A proline, the second of an adjacent pair, sits in a surface loop of the quinol monooxygenase YgiN from Streptomyces, offering a nonpolar ring and an exposed backbone carbonyl. That loop and a neighbouring helix form the site for our 72-residue minibinder. All structures here, and all gains, losses and ties, are computed rather than measured.

Target: MPVVIVAHLMAKPGQEGLVEKVFREAVPEVHAERGCSRYSLHKKAGSDGHFVMVEKWDSEQDLQAHREGAVMARVGKALGAALEGPPDVVVLEALPAGEPGKGAL

Starting binder: SAEELNKMSMEELIKILAEAIEAEDDELIAAALDALKQYVDESTVMYLGWLIDGGISPEEIDKIIRKYAKPQ

Modelled complex:
């Protein structure tokens, strides 16, 4: 069953550029991982350091492999000290409606 | 063992994690972090793992665990 995630990450003041750089470099590598249907980097409009990752994984197993994988290990090592605290990870339950291409991720 | 760790209090796990970090015992670090899911959210456990890999002190880990502990 597919898994949809919205993760909020808050960069420490002065670390915003580092956080963006690390994620911009990681995104193409994550796209190559098994079961990655979406890994889309955003920043909250108007913020300096509020990042949002929108993710879709084909299965929980694929998500777990991503979390344990080398790309995330490298990202975590580079960013751990640059974040204000734990990412706020929201696992979503889909409520599909309307056209599939518009009403579901 | 995982069974023994899952029966421990948050304070006991914090102590074990601090000792494991000082000893550079990667298996025990991973096991203690997994058991800490009883007391903090999984995203907090992942964040702690990132900080430990980056060389954060056990004292700072203690502060983070206490700050993000689930309500009891």
């Amino acid at each position: 069953m597919p898994v949809v995630i919205v993760a909020h990450l808050m960069a420490k003041p002065g670390q915003e550029g580092l956080v963006e750089k690390v994620f911009r470099e990681a995104v193409p590598e994550v796209h190559a991982e098994r079961g990655c249907s979406r890994y889309s980097l955003h920043k909250k409009a108007g913020s300096d350091g509020h990042f949002v990752m929108v993710e879709k994984w084909d299965s929980e197993q694929d998500l777990q492999a991503h979390r344990e994988g080398a790309v995330m290990a490298r990202v975590g090592k580079a960013l751990g000290a640059a974040l204000e605290g734990p990412p706020d990870v929201v696992v979503l339950e889909a409520l599909p409606a309307g056209e599939p291409g518009k009403g579901a991720l | 063992s995982a069974e023994e760790l899952n029966k421990m209090s948050m304070e006991e796990l914090i102590k074990i994690l601090a000792e494991a970090i000082e000893a550079e015992d990667d298996e025990l670090i991973a096991a203690a972090l997994d058991a800490l899911k009883q007391y903090v959210d999984e995203s907090t456990v992942m964040y702690l793992g990132w900080l430990i890999d980056g060389g954060i002190s056990p004292e700072e880990i203690d502060k983070i665990i206490r700050k993000y502990a689930k309500p009891q």

The binder's fourth helix lies against the site. Its Ser43 hydrogen-bonds to the backbone of target Pro87, with Thr44, Tyr47, Trp50 and Leu51 making contact further along. Tyr68 reaches in from the fifth helix. The starting design is our initial running best.

Trial 1. There is reason to expect that W50F/L51V makes binding much weaker. Binder Trp50 spans the target's Met72, Gly76, Gly80, Leu83 and Pro87, and Leu51 rests on Gly80. The variant has no reliable placement. Glycines leave a helix surface open, and two smaller side chains may fail to cover it.

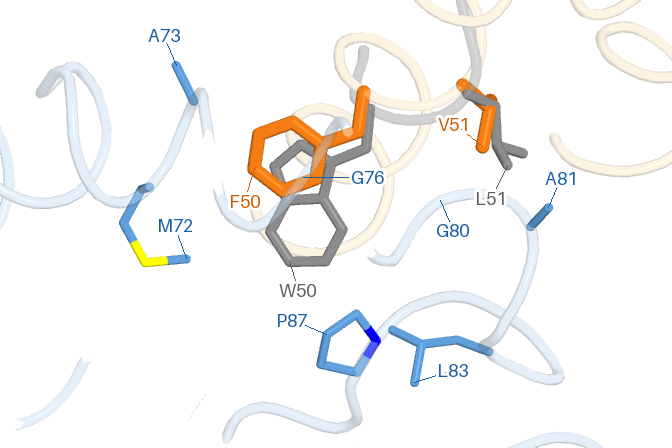
W50F/L51V near target Met72, Gly76, Gly80 and Pro87, with old side chains gray, new ones orange and target residues blue. Here and below, any dashes link polar atoms that lie close in one sampled model; the description keeps to bonds found in a majority of the models.

Trial 2. After E42M/L51F/Y68D, the binder is predicted to show a large loss in affinity. Originally, its Glu42 grazes target Arg67, Leu51 meets Gly80 and Tyr68 lies on Pro86. No trustworthy complex emerges. Aspartate is a poor match for a proline ring, but any of these mutations could be responsible.

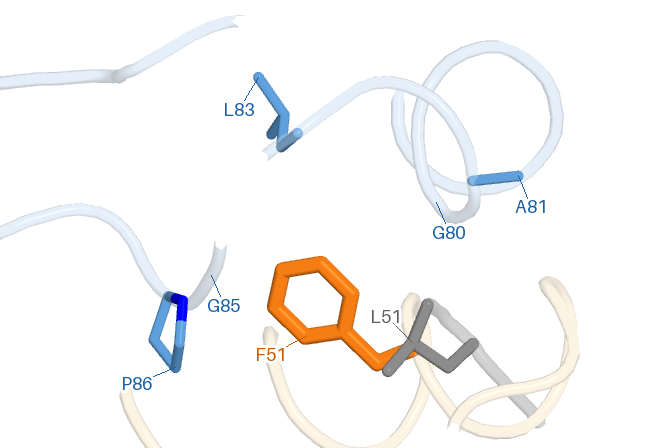
L51F beside target Gly80, Ala81 and Leu83.

Trial 3. In the W50F/L51Y/Y68F variant, modelled recognition of the target is far poorer. All three positions touch the target beforehand, and where they sit afterwards is uncertain. A larger ring at binder position 51 apparently cannot make up for smaller ones at 50 and 68.

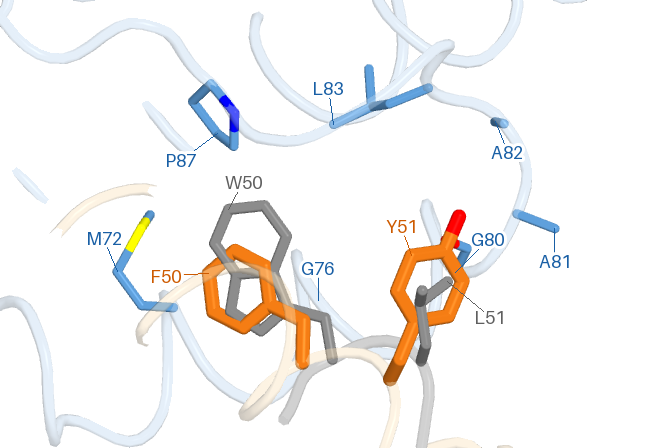
W50F/L51Y near target Met72, Gly76, Gly80 and Leu83.

Trial 4. The computed verdict on Y47N/Y68W is a badly impaired binder. Its Tyr47 covers target Gly85, Pro86 and Pro87, with Tyr68 also against Pro86; the variant finds no dependable pose. Aromatic faces stack well on proline, and a small amide is probably a poor substitute.

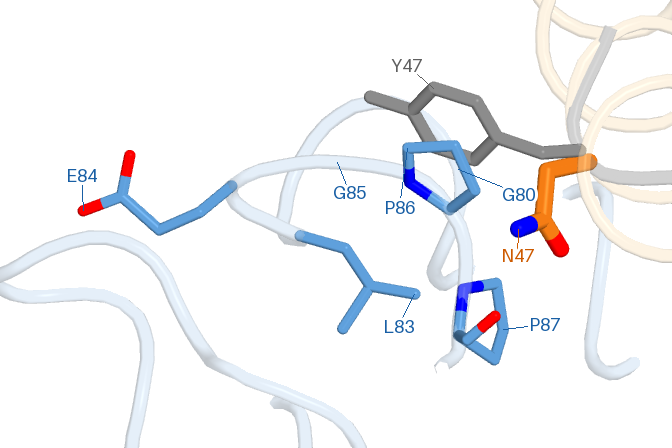
Y47N by target Gly85, Pro86 and Pro87, with the variant laid onto the earlier design's pose.

Trial 5. With E42Y/S43L/Y68W, predicted affinity is about level with the running best, which stays. Binder Tyr42 brushes target Gln64 and Arg67. Leu43 keeps the serine's contact with target Val89 but loses its hydrogen bond, and Trp68 still meets Pro86. Binder Thr44 leaves Pro86, while Tyr47 trades Pro87 for Gly80 and a hydrogen bond to the Leu83 backbone. These changes may cancel. Since Trp68 is tolerated here, Asn47 is the likelier culprit in trial 4.

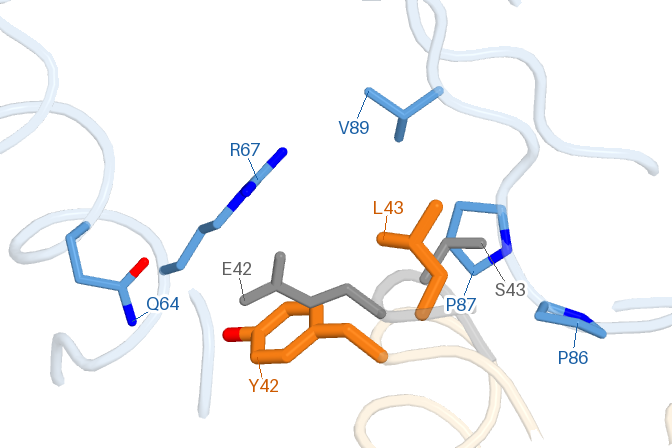
S43L and E42Y near target Gln64, Arg67, Pro87 and Val89.

Trial 6. We try Y47H/D53G; binding drops, per the model. Binder His47 keeps the tyrosine's loop contacts and adds packing and a backbone hydrogen bond at target Gly80. Leu51 gains target Ala81, Ser43 loses Val89, and position 53 still only skims Lys77. The contacts do not explain the drop; the smaller ring, or a glycine loosening the binder's helix, might.

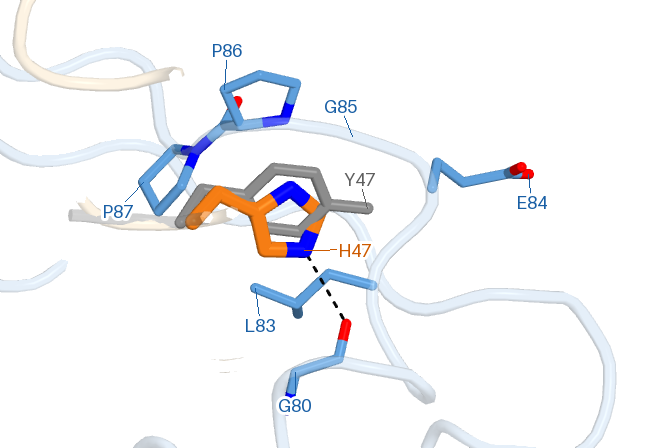
Y47H against target Gly80, Gly85, Pro86 and Pro87.

Trial 7. There is reason to expect that V45A/D53S makes binding stronger. Binder position 45 has no stable contact either way, and Ser53 grazes target Gly76 as well as the Lys77 that aspartate brushed. So small a change explains little, though alanine suits a helix better than valine and may steady this one. Both mutations enter the running best.

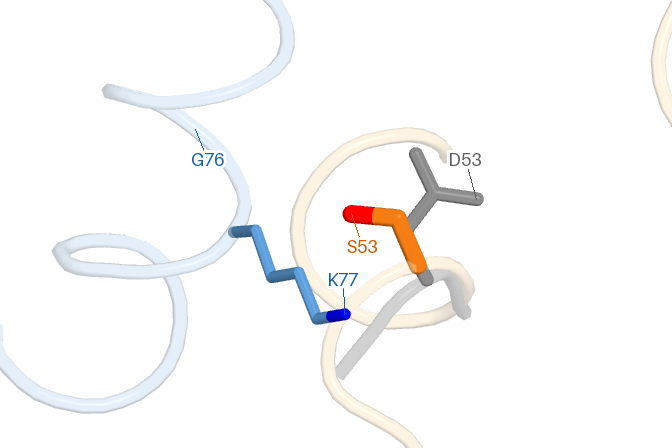
D53S next to target Gly76 and Lys77.

Trial 8. After E42P/L51R, the binder should show parity in predicted affinity with the running best. There, binder Glu42 forms a salt bridge with target Arg67, which proline gives up. Arg51 keeps the leucine's contact with target Gly80 and adds Ala81, presumably through its nonpolar stem, but brings positive charge near target Lys12. The salt bridge seems dispensable in this combination. Neither mutation is kept.

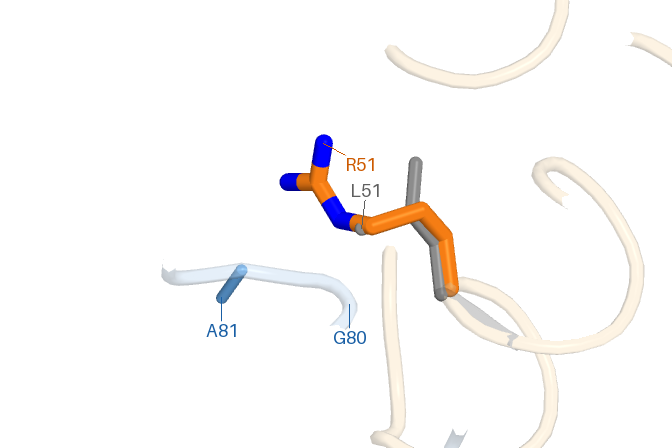
L51R beside target Gly80 and Ala81.

Trial 9. In the Q38N/I56E/K70L variant, modelled recognition is better. Binder position 38 lies in the third helix, and 56 and 70 lie in loops. None holds a contact with the target before or after, so any benefit is presumably indirect, perhaps through the binder's fold. All three are carried forward.

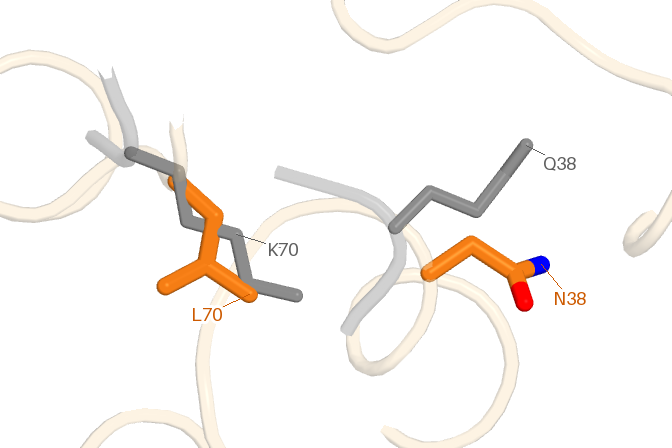
Q38N and K70L, with no target residue close enough to draw.

Trial 10. The computed verdict on M46A/W50F is a severely impaired binder. Its Met46 has no lasting target contact, whereas Trp50 bridges the target's helix, at Met72 and Gly76, and loop, at Leu83 and Pro87. The variant cannot be placed with confidence, and suspicion falls on the lost indole.

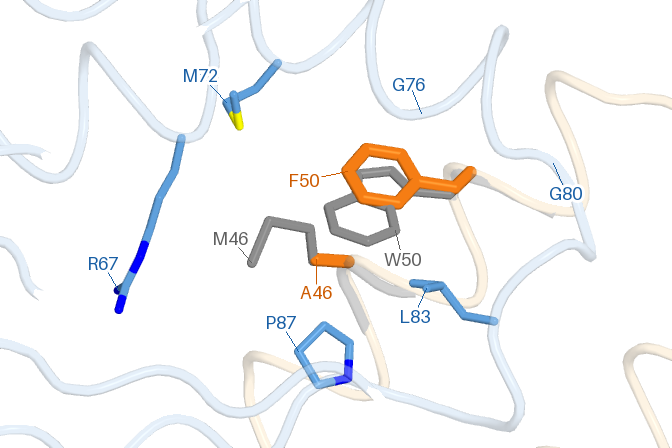
W50F/M46A near target Arg67, Met72, Gly76 and Pro87.

Trial 11. With W50F/S53Y, predicted affinity is greatly diminished. Binder Phe50 keeps only target Gly76, losing Met72, Leu83 and Pro87, while Tyr53, like the serine, hardly reaches Lys77. Binder Tyr47 also loses Pro87, and Leu51 slides from Gly80 to Ala81. A single ring appears too short to join helix and loop.

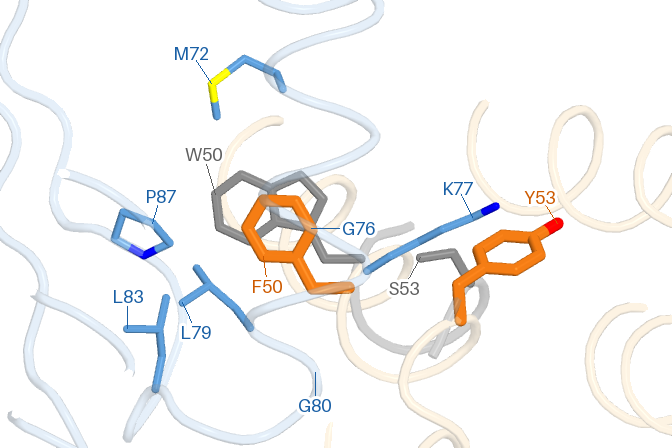
W50F/S53Y near target Met72, Gly76, Lys77 and Pro87.

Trial 12. We try S43E/Y47A; modelled binding drops sharply. Binder Ser43 normally bonds to target Pro87 and touches Val89, while Tyr47 covers the proline pair. No credible pose remains. Alanine strips away the ring, and a charged glutamate cannot donate serine's hydrogen bond, so both may contribute.

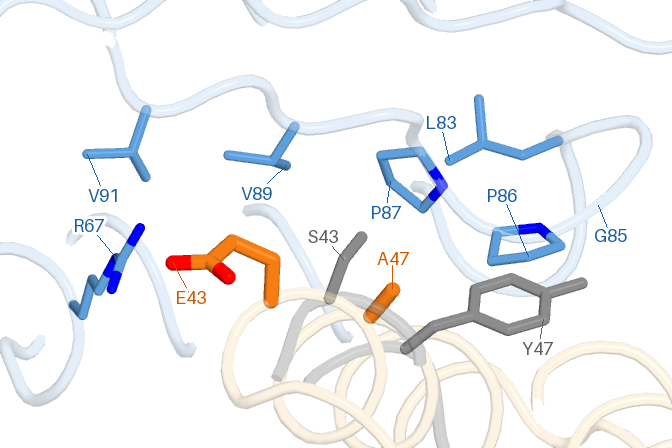
Y47A/S43E near target Pro86, Pro87 and Val89.

Trial 13. There is reason to expect that Y47H/Y68K makes binding much weaker. Binder His47 again bonds to the backbone of target Gly80, but now misses Pro87. Lys68 abandons the tyrosine's contact with Pro86, as does binder Thr44. New contacts from Leu51 to target Ala81 and Ser53 to Lys77 apparently cannot repay this uncovering of the prolines.

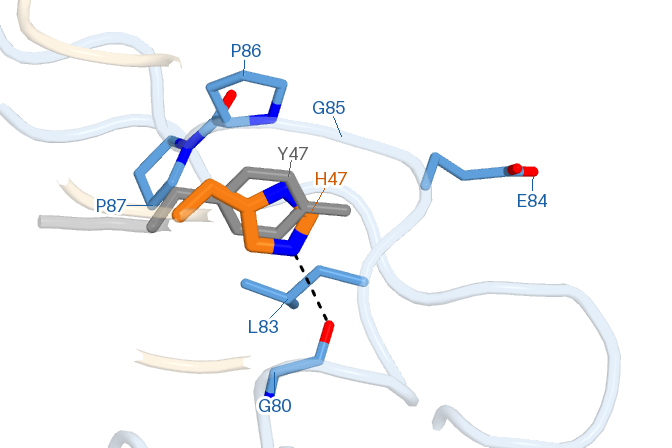
Y47H alongside target Gly80, Gly85, Pro86 and Pro87.

Trial 14. After S43E/W50Y, the binder is predicted to show a large loss in affinity. Its Glu43 retains target Val89 but lacks the hydrogen bond to Pro87. Tyr50, like phenylalanine, keeps only Gly76 of tryptophan's partners. Binder Met46 picks up target Arg67 and Tyr47 picks up Gly80, yet the broken bridge between helix and loop probably matters more.

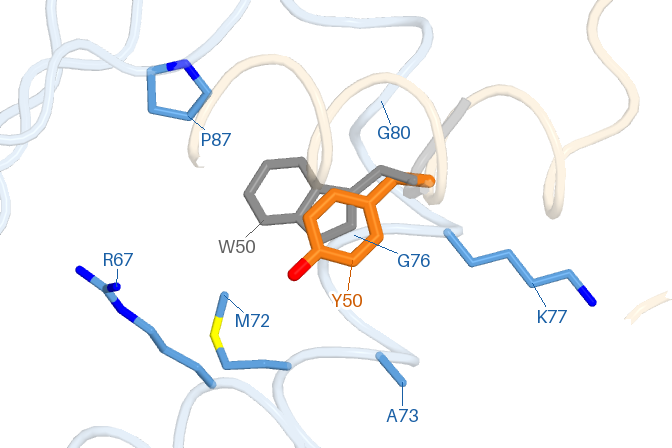
W50Y near target Met72, Gly76, Gly80 and Pro87.

Trial 15. In the D41L/Y47W variant, predicted recognition is better. Binder position 41, in a loop, stays clear of the target. Trp47 keeps the tyrosine's hold on target Gly85, Pro86 and Pro87, extends to Leu83 and Glu84, and hydrogen-bonds to the Gly80 backbone; binder Leu51 gains Ala81. Histidine makes that bond too without an overall gain, so the indole's breadth is the likelier advantage, though Leu41 may help. This becomes the running best.

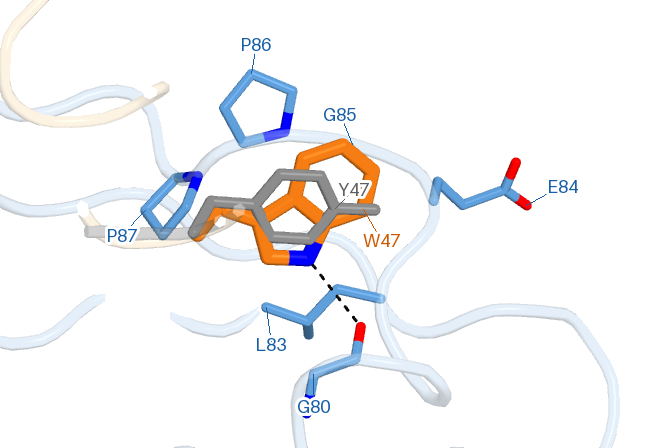
Y47W against target Gly80 and the loop from Leu83 to Pro87.

Trial 16. The computed verdict on W47Y/S53D/S57T is an impaired binder. Its Tyr47 retreats to target Gly85, Pro86 and Pro87, giving up Leu83, Glu84 and the hydrogen bond. Binder Trp50 loses Gly80 and Leu51 loses Ala81. Asp53 brushes only Lys77, and loop position 57 remains out of contact. This supports the value of Trp47 without isolating it, and the running best stands.

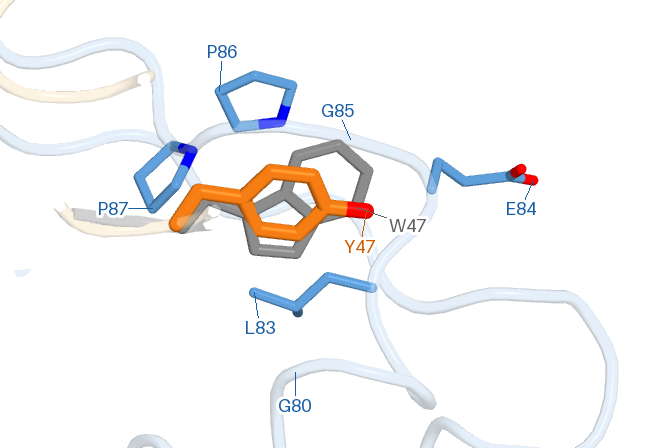
W47Y by target Gly80, Leu83, Glu84 and the proline pair.

The overall best comes from trial 15 and carries Q38N/D41L/V45A/Y47W/D53S/I56E/K70L. It is predicted to bind far better than the start, with a confidently modelled interface.

Final binder: SAEELNKMSMEELIKILAEAIEAEDDELIAAALDALKNYVLESTAMWLGWLISGGESPEEIDKIIRKYALPQ

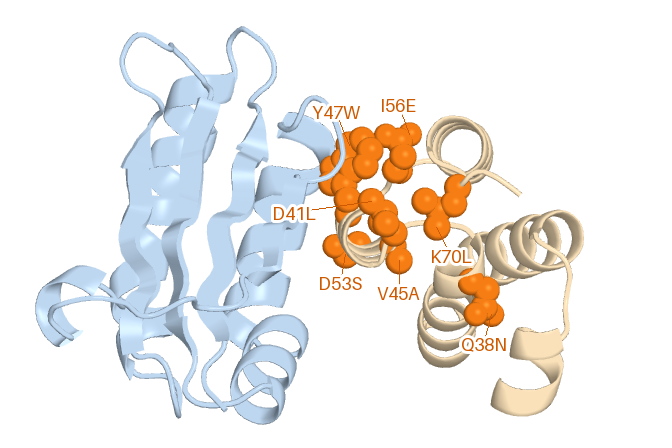
The whole final complex, with the target pale blue, the binder pale orange and side chains that differ from the start as orange spheres.

Against this target, the predictions favor two broad aromatic side chains on one helix. Binder Trp50 links the target's Met72, Gly76 and Gly80 to Leu83 and Pro87, while Trp47 covers the loop and donates a hydrogen bond to Gly80. Around them, an aromatic at binder position 68 suits target Pro86, as does Thr44; Met46 meets Pro87, and Leu51 covers Gly80 and Ala81. Binder Ser43, bonded to Pro87, and Glu42, paired with Arg67, appear more negotiable.

The predictions disfavor a single ring at binder position 50, anything smaller than tyrosine at 47, charge at 68 and glutamate at 43, although each is tested only alongside other mutations. Positions away from the interface also deserve attention, since they can improve predicted binding without touching the target.